# Side-chain replacements in a minibinder against a bacterial VOC family protein

The binder covers a stretch of β-strands and the neighbouring loops on its target, a bacterial VOC family protein. This surface mixes aromatic and other hydrophobic side chains with charged ones. The 63-residue binder meets it with an N-terminal loop and two helices.

Target sequence: MLDIEKVDHVGIRVRDKAVSIAFYERLGFRTLSDSGFEQGHPVILQHPSGVVLNLLGPSDAGGERNILMDVAEKHPGITHVSFKVASIEAAKQVLAEHGIELSGQFSYKDLRAVFIRDPDRNVIELDAYAGEEPETRTGSDGGGGYDAHP

Starting binder sequence: QIESDFPMDDFMDIMLDSVAALAIREARRASGGNATDEELREAIRRDYREFYREMEEMMRRFQ

Modelled complex:
């Protein structure tokens, strides 16, 4: 058995270093190391929670679509990362304050999930569980599905 | 309720991923952290059936 203890980091290929750093800073990440992105040294981002992202780059030309999540054909690969957050409503407020639009959302029982795209359309999911706490504004953004399949 | 810019088949897959995570969380809470693998599998199957039923009802309303 492998002695796996945790997820150490997630590597993410990006096109533009400065644009991607600015995006992840809005999510609360800070740059720990930036020593040669153009030479293949990752930019290492750390969140106060201990989550580590490594920005890999630069991407080759033509990277304006997510080949896994923007096409009808299902290609193998890592499709997304999911971060657990304490409150989905607080997370949505932070996203709105930074002008980050939702790429998707749904709820089921206590689960509340929202999805966003980074500047290269990599998929990030945020999950929370509603529990018994008094709720602020629920259901107001839970409009019907748009892509109903006939 | 359900909104995305993903291809629908892909969005269904990743929603089920999160539904399974919820089922595991709930089963562990209900057992005080002592859920057996079989109990976890049954919880996942139950939530999959319930989620599919809700999706089918939603689709029927839009037809």
């Amino acid at each position: 058995m492998l002695d796996i203890e945790k997820v150490d980091h997630v590597g993410i290929r990006v096109r533009d270093k400065a644009v991607s750093i600015a995006f992840y800073e809005r999510l609360g990440f800070r740059t720990l190391s930036d020593s040669g992105f153009e030479q293949g040294h990752p930019v290492i981002l750390q969140h106060p929670s201990g989550v580590v992202l490594n920005l890999l780059g630069p991407s080759d030309a033509g990277g304006e679509r997510n080949i896994l999540m923007d096409v009808a054909e299902k290609h193998p690969g890592i499709t997304h990362v999911s971060f657990k957050v304490a409150s989905i409503e607080a997370a949505k407020q932070v996203l709105a304050e930074h002008g980050i639009e939702l790429s998707g959302q749904f709820s089921y029982k206590d689960l509340r999930a929202v999805f966003i795209r980074d500047p290269d359309r990599n998929v990030i999911e945020l999950d929370a569980y509603a529990g018994e706490e008094p709720e602020t504004r629920t259901g107001s953004d839970g409009g019907g599905g748009y892509d109903a399949h006939p | 309720q359900i909104e995305s810019d993903f291809p629908m088949d892909d969005f269904m897959d990743i929603m089920l991923d999160s539904v399974a995570a919820l089922a595991i969380r709930e089963a562990r809470r209900a057992s005080g952290g002592n859920a057996t693998d079989e109990e976890l599998r049954e919880a996942i199957r139950r939530d999959y059936r319930e989620f599919y039923r809700e999706m089918e009802e939603m689709m029927r309303r839009f037809q």

All structures and outcomes here are computed predictions, not laboratory measurements. Each variant is made from, and compared with, the baseline, meaning the best design so far. Replacements are always in the binder, and residues numbered above 63 belong to the target.

## Phenylalanine 51 to alanine

Of the baseline and the Ala51 variant, the better predicted binder is the baseline. Phe51, in the second helix, rests against target Phe106 and Tyr108, whereas alanine reaches only Tyr108. Removing the ring probably leaves this aromatic pair less well covered.

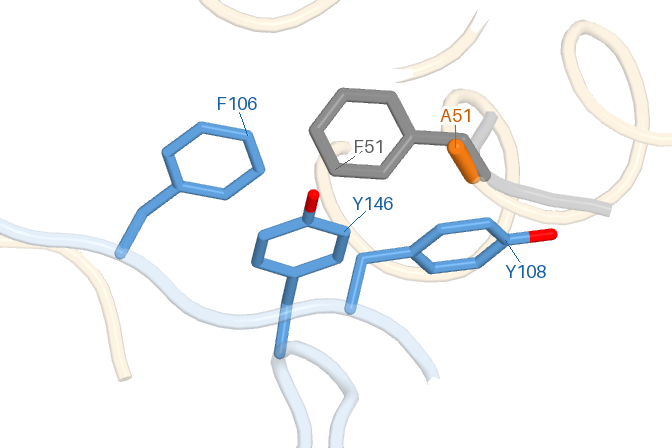
Phenylalanine 51 to alanine near target Phe106 and Tyr108, with the old side chain gray, the new one orange and target residues blue. Throughout, dashed lines are the polar contacts of just the one model drawn; the description keeps to bonds found in a majority of the models.

## Phenylalanine 6 to valine, methionine 15 to serine, glutamate 26 to asparagine

These three replacements give a much looser predicted binder than the baseline. In the loop, Phe6 nestles among target Met69, Ser103, Phe115, Arg117 and Val123, while valine only grazes three of them. In the first helix, Ser15 still meets target Phe106, but Asn26 loses the salt bridge to Lys109. Reduced hydrophobic packing is a plausible cause, though no replacement is isolated.

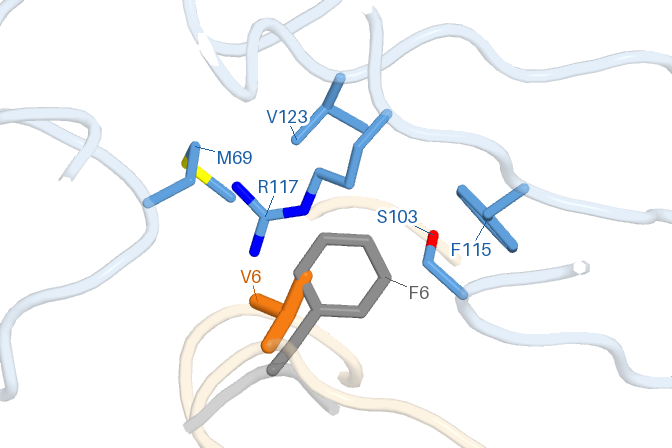
Phenylalanine 6 to valine near target Met69, Phe115 and Val123.

## Glutamine 1 to threonine, aspartate 5 to glutamine, proline 7 to valine, aspartate 13 to glutamine

The prediction for this set, in short, is much worse binding. The variant cannot be placed reliably, so its contacts are unknown. In the baseline, Asp5 pairs with target Arg117 and Arg121, Asp13 pairs with Lys74, and Pro7 lies against Met69 and Asp70. Losing both charges and the rigid proline may unseat this end of the binder.

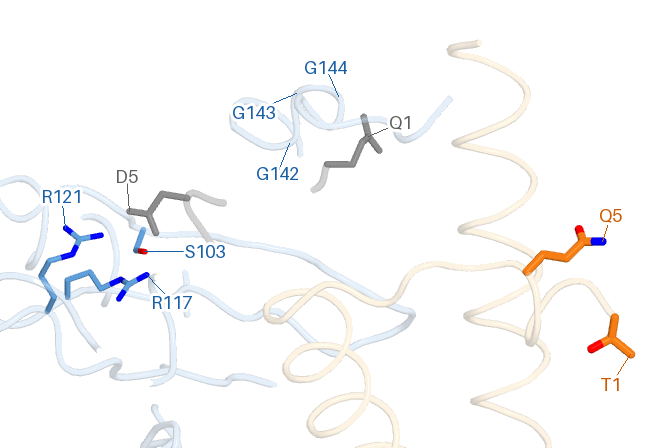
Aspartate 5 to glutamine and glutamine 1 to threonine, overlaid on the baseline pose near target Ser103, Arg117 and Arg121.

## Phenylalanine 6 to methionine

Once Met6 is introduced, the predicted interaction stays about as strong, and the baseline is retained. Methionine keeps the contacts with target Met69, Phe115 and Val123 but gives up Ser103 and Arg117. A long, flexible hydrophobic chain seems able to stand in for the ring.

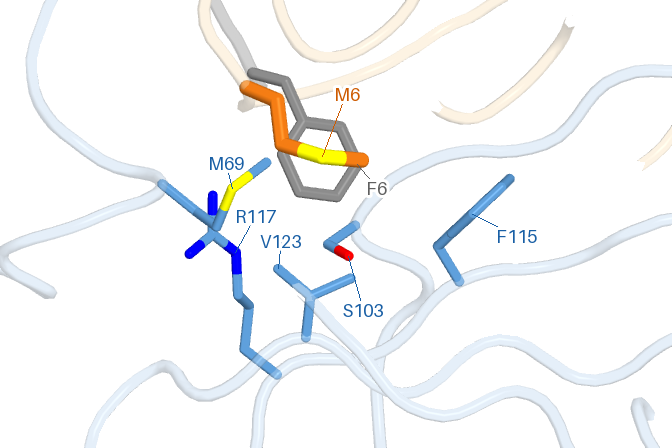
Phenylalanine 6 to methionine near target Met69, Phe115 and Val123.

## Aspartate 9 to glutamate

Taken on its own, this replacement appears neutral for predicted binding and is not kept. Asp9, in the first helix, scarcely reaches target Lys74, while the longer glutamate forms a salt bridge with it. The bridge may add little because binder Asp13 already pairs with that lysine.

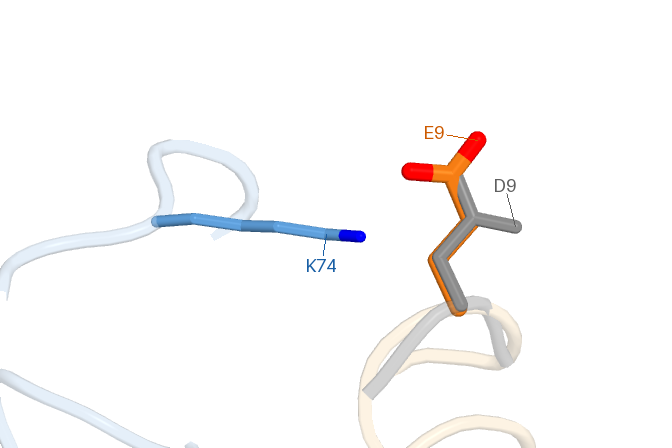
Aspartate 9 to glutamate beside target Lys74.

## Isoleucine 2 to serine

Between the Ser2 variant and the baseline, the baseline is expected to bind better. Ile2 brushes target Gln105 and Phe106, whereas serine makes no lasting contact, and binder Pro7 also leaves target Met69. Such light contacts do not fully explain the loss.

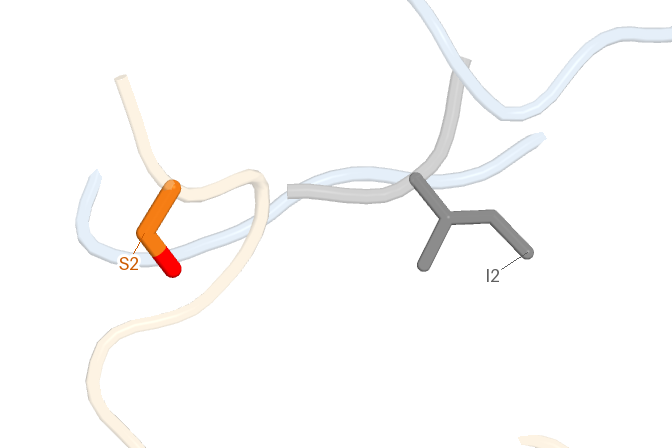
Isoleucine 2 to serine, with the old binder overlaid on the new pose and no target residue close enough to draw.

## Glutamate 3 to arginine, serine 18 to glycine, phenylalanine 51 to methionine, glutamate 54 to lysine

The resulting binder is predicted to be far looser than the baseline. No dependable bound arrangement emerges. Previously, Glu3 bonds to the backbone of target Gln105, Ser18 bonds to Glu125, and Phe51 and Glu54 lie against Tyr108. Glycine may destabilize the first helix, and two charge reversals may suit the target's basic residues poorly.

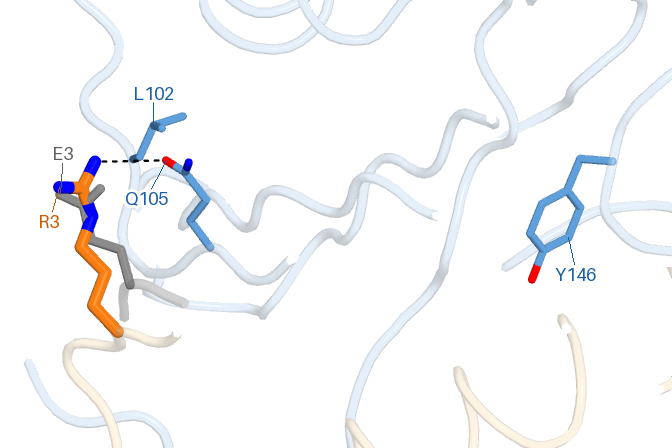
Glutamate 3 to arginine near target Leu102 and Gln105.

## Isoleucine 2 to valine

For Val2, the short answer is no expected change in binding, so the baseline stands. Valine skims target Gln105 and Phe106 just as isoleucine does. Set beside the serine result, this suggests that a branched hydrophobic side chain is useful here.

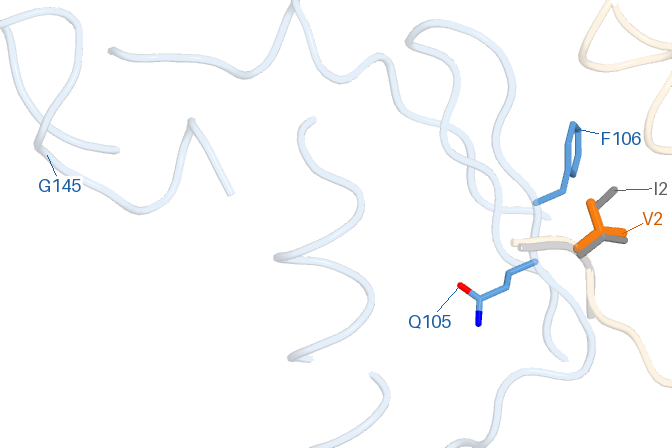
Isoleucine 2 to valine near target Gln105 and Phe106.

## Glutamate 3 to aspartate, methionine 15 to glutamate, phenylalanine 51 to isoleucine, glutamate 54 to aspartate

With these four replacements in place, the modelled interaction weakens. Asp3 and Ile51 preserve their predecessors' contacts. However, Glu15 largely loses methionine's packing against target Phe106, and the shorter Asp54 leaves Tyr108. A charge beside the aromatic patch may be part of the cost.

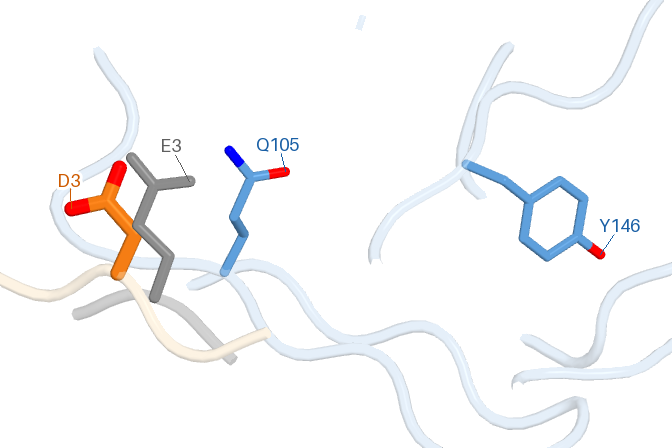
Glutamate 3 to aspartate near target Gln105.

## Phenylalanine 6 to methionine, isoleucine 14 to leucine, leucine 22 to phenylalanine

Taken together, these replacements appear to favor binding in the prediction, and the variant becomes the baseline. Leu14 keeps the contacts with target Met69, His80 and Phe115, and Phe22 those with Tyr108, Lys109, Leu111 and Tyr129. Met6 retains only Phe115. Since Met6 alone is neutral, the gain plausibly comes from a better fit in the first helix, perhaps from the new ring beside two tyrosines.

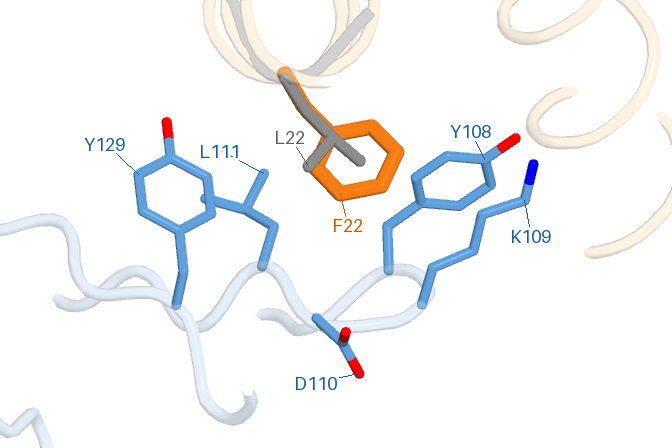
Leucine 22 to phenylalanine near target Tyr108, Leu111 and Tyr129.

## Aspartate 10 to glutamine

Of the baseline and the Gln10 variant, the better predicted binder is the variant, which is carried forward. Asp10, in the first helix, only lies against target Met69. Glutamine keeps that contact and adds hydrogen bonds to the backbone of Leu68, Val71 and Glu73. Its longer reach and its amide, which donates hydrogen bonds as aspartate cannot, probably suit this target loop.

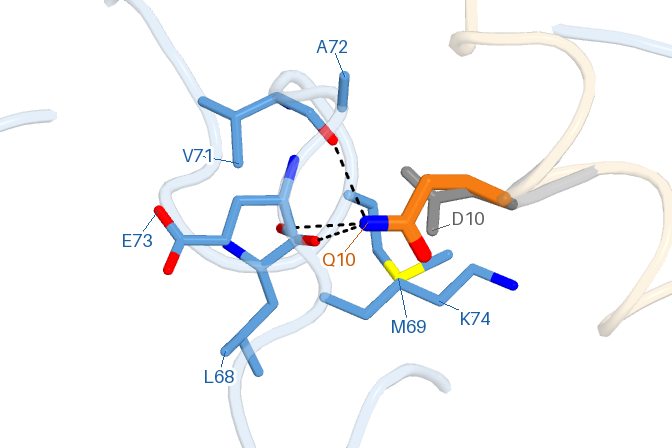
Aspartate 10 to glutamine near target Leu68, Met69, Val71 and Glu73.

## Glutamate 3 to glutamine, aspartate 5 to glutamine, aspartate 17 to alanine

This combination yields a far looser modelled binder than the baseline. Gln3 keeps its bonds to target Gln105, and Ala17 removes a like charge near Glu125. Gln5 holds the backbone bond to target Ser103 but loses a further hydrogen bond there and both arginine salt bridges, the likeliest source of the decline.

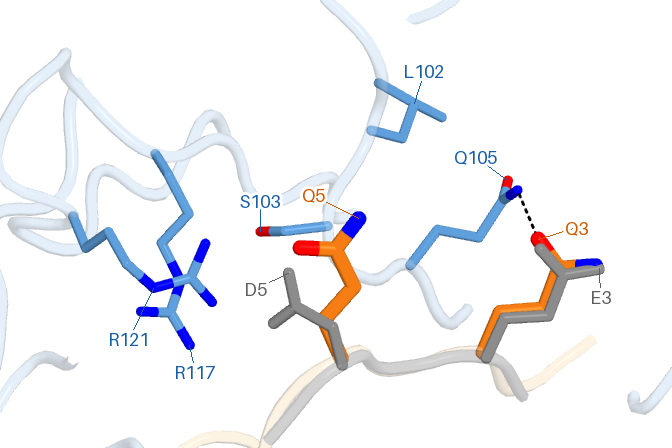
Aspartate 5 to glutamine and glutamate 3 to glutamine near target Ser103, Gln105, Arg117 and Arg121.

## Alanine 21 to isoleucine

In brief, Ile21 is predicted to leave binding about the same, and it is not adopted. Ala21, in the first helix, has no stable target contact, and isoleucine only grazes target Tyr129, probably burying too little surface to matter.

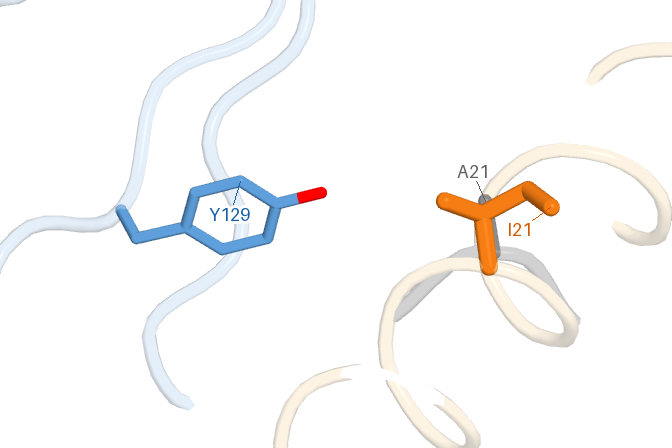
Alanine 21 to isoleucine beside target Tyr129.

## Glutamate 3 to asparagine, aspartate 9 to glutamate, glutamine 10 to tyrosine, valine 19 to isoleucine

Once these replacements are introduced, the predicted interaction weakens sharply. Tyr10 leans on target Met69 and Lys74 but keeps only Val71 among glutamine's hydrogen-bond partners. Asn3 retains just the backbone bond to target Gln105, Glu9 hardly reaches Lys74, and Ile19 gains Phe106. The lost hydrogen bonds may outweigh the added packing.

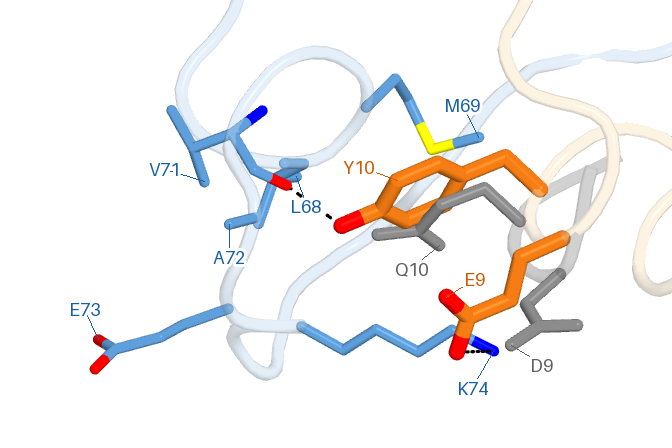
Glutamine 10 to tyrosine and aspartate 9 to glutamate near target Met69, Val71 and Lys74.

## Aspartate 5 to glutamine, phenylalanine 11 to methionine, leucine 14 to asparagine

As a group, these replacements strongly disfavor predicted binding. Gln5 loses the salt bridges to target Arg117 and Arg121 and the hydrogen bonds to Ser103. Met11 and Asn14 still touch target Phe115, but the former loses Gly104 and the latter Met69 and His80. Both charge pairing and hydrophobic packing seem to suffer.

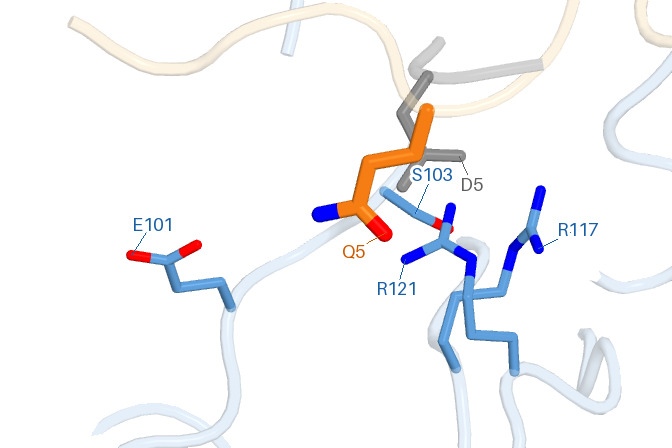
Aspartate 5 to glutamine near target Ser103, Arg117 and Arg121.

## Phenylalanine 11 to leucine, valine 19 to tryptophan, arginine 29 to lysine, aspartate 47 to valine

Between this variant and the baseline, the baseline is by far the better predicted binder. Trp19 gains target Phe106 and Lys29 pairs with Glu132, but Leu11 loses Gly104. Val47 forfeits aspartate's hydrogen bonds to target Tyr108 and its salt bridge to Lys109. Binder Phe51 and Glu54 also lose their packing, suggesting that the bulky tryptophan or the missing aspartate displaces the second helix.

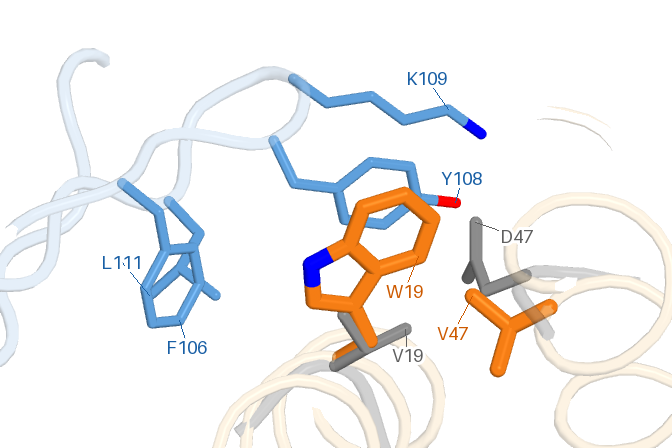
Valine 19 to tryptophan and aspartate 47 to valine near target Phe106, Tyr108 and Lys109.

## Isoleucine 2 to valine, leucine 14 to isoleucine, asparagine 34 to arginine, phenylalanine 51 to leucine

These replacements produce a looser computed binder than the baseline. Val2 and Ile14 keep the same partners, and position 34 remains off the interface. Leu51 loses target Phe106, as Ala51 does, which may explain the result, although the altered shape at position 14 could contribute.

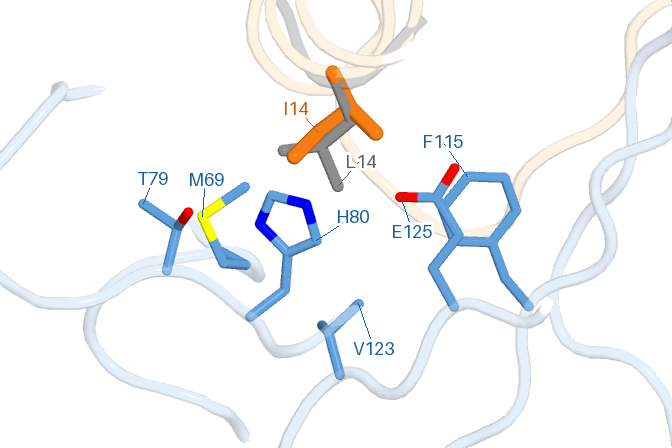
Leucine 14 to isoleucine near target Met69, His80 and Phe115.

## Glutamate 3 to serine, arginine 29 to lysine, tyrosine 48 to glutamine, phenylalanine 62 to alanine

The prediction here, in short, is better binding, and all four replacements are kept. Ser3 preserves the backbone bond to target Gln105, and Lys29 forms a salt bridge with Glu132, which arginine only brushes. Positions 48 and 62, in the second helix, make no lasting target contact before or after. Binder Ile2 and Val19 now settle against target Phe106, and binder Glu50 bonds to Tyr108. Several small gains may add up, but none is isolated.

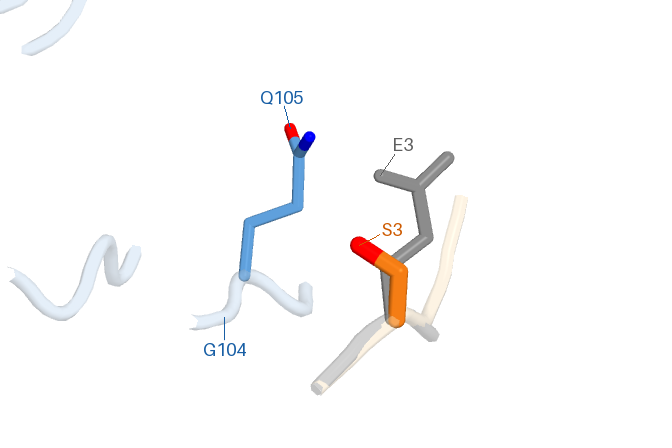
Glutamate 3 to serine near target Gly104 and Gln105.

## What this target wants from a binder

The best design overall carries Ser3, Met6, Gln10, Leu14, Phe22, Lys29, Gln48 and Ala62. It is predicted to bind far better than the starting design, with a confidently modelled interface.

Final binder sequence: QISSDMPMDQFMDLMLDSVAAFAIREARKASGGNATDEELREAIRRDQREFYREMEEMMRRAQ

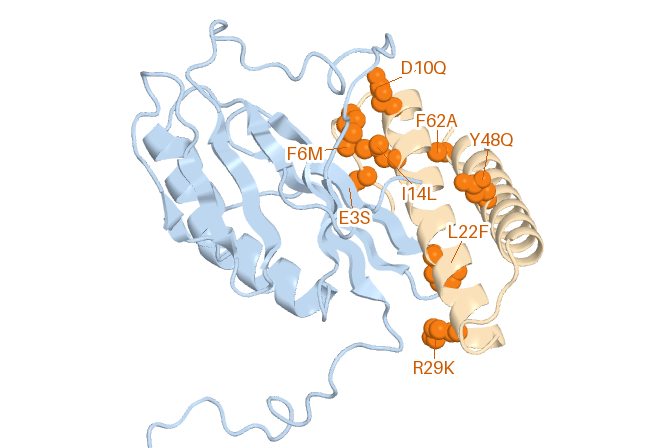
The final complex, with the target pale blue, the binder pale orange and side chains that differ from the start as orange spheres.

The predictions favor a hydrophobic face held between polar anchors. Methionine or phenylalanine at position 6, with Phe11 and Leu14, covers the area around target Phe115. Met15, Val19, Phe22 and Phe51 cover the area around target Phe106 and Tyr108, and position 2 prefers isoleucine or valine to serine.

Among the anchors, Gln10 has the clearest support, offering an amide to the backbone of a target loop. Combined replacements suggest keeping Asp5 opposite target Arg117 and Arg121, and Asp47 opposite Tyr108 and Lys109, while Lys29 may help at Glu132. Position 3 bonds through its backbone and keeps that bond with several different side chains.

The predictions disfavor alanine at position 51. Less certainly, because other changes accompany them, they also disfavor neutralizing the anchoring aspartates, valine at 6, tyrosine at 10, polar residues at 14 or 15, and tryptophan at 19.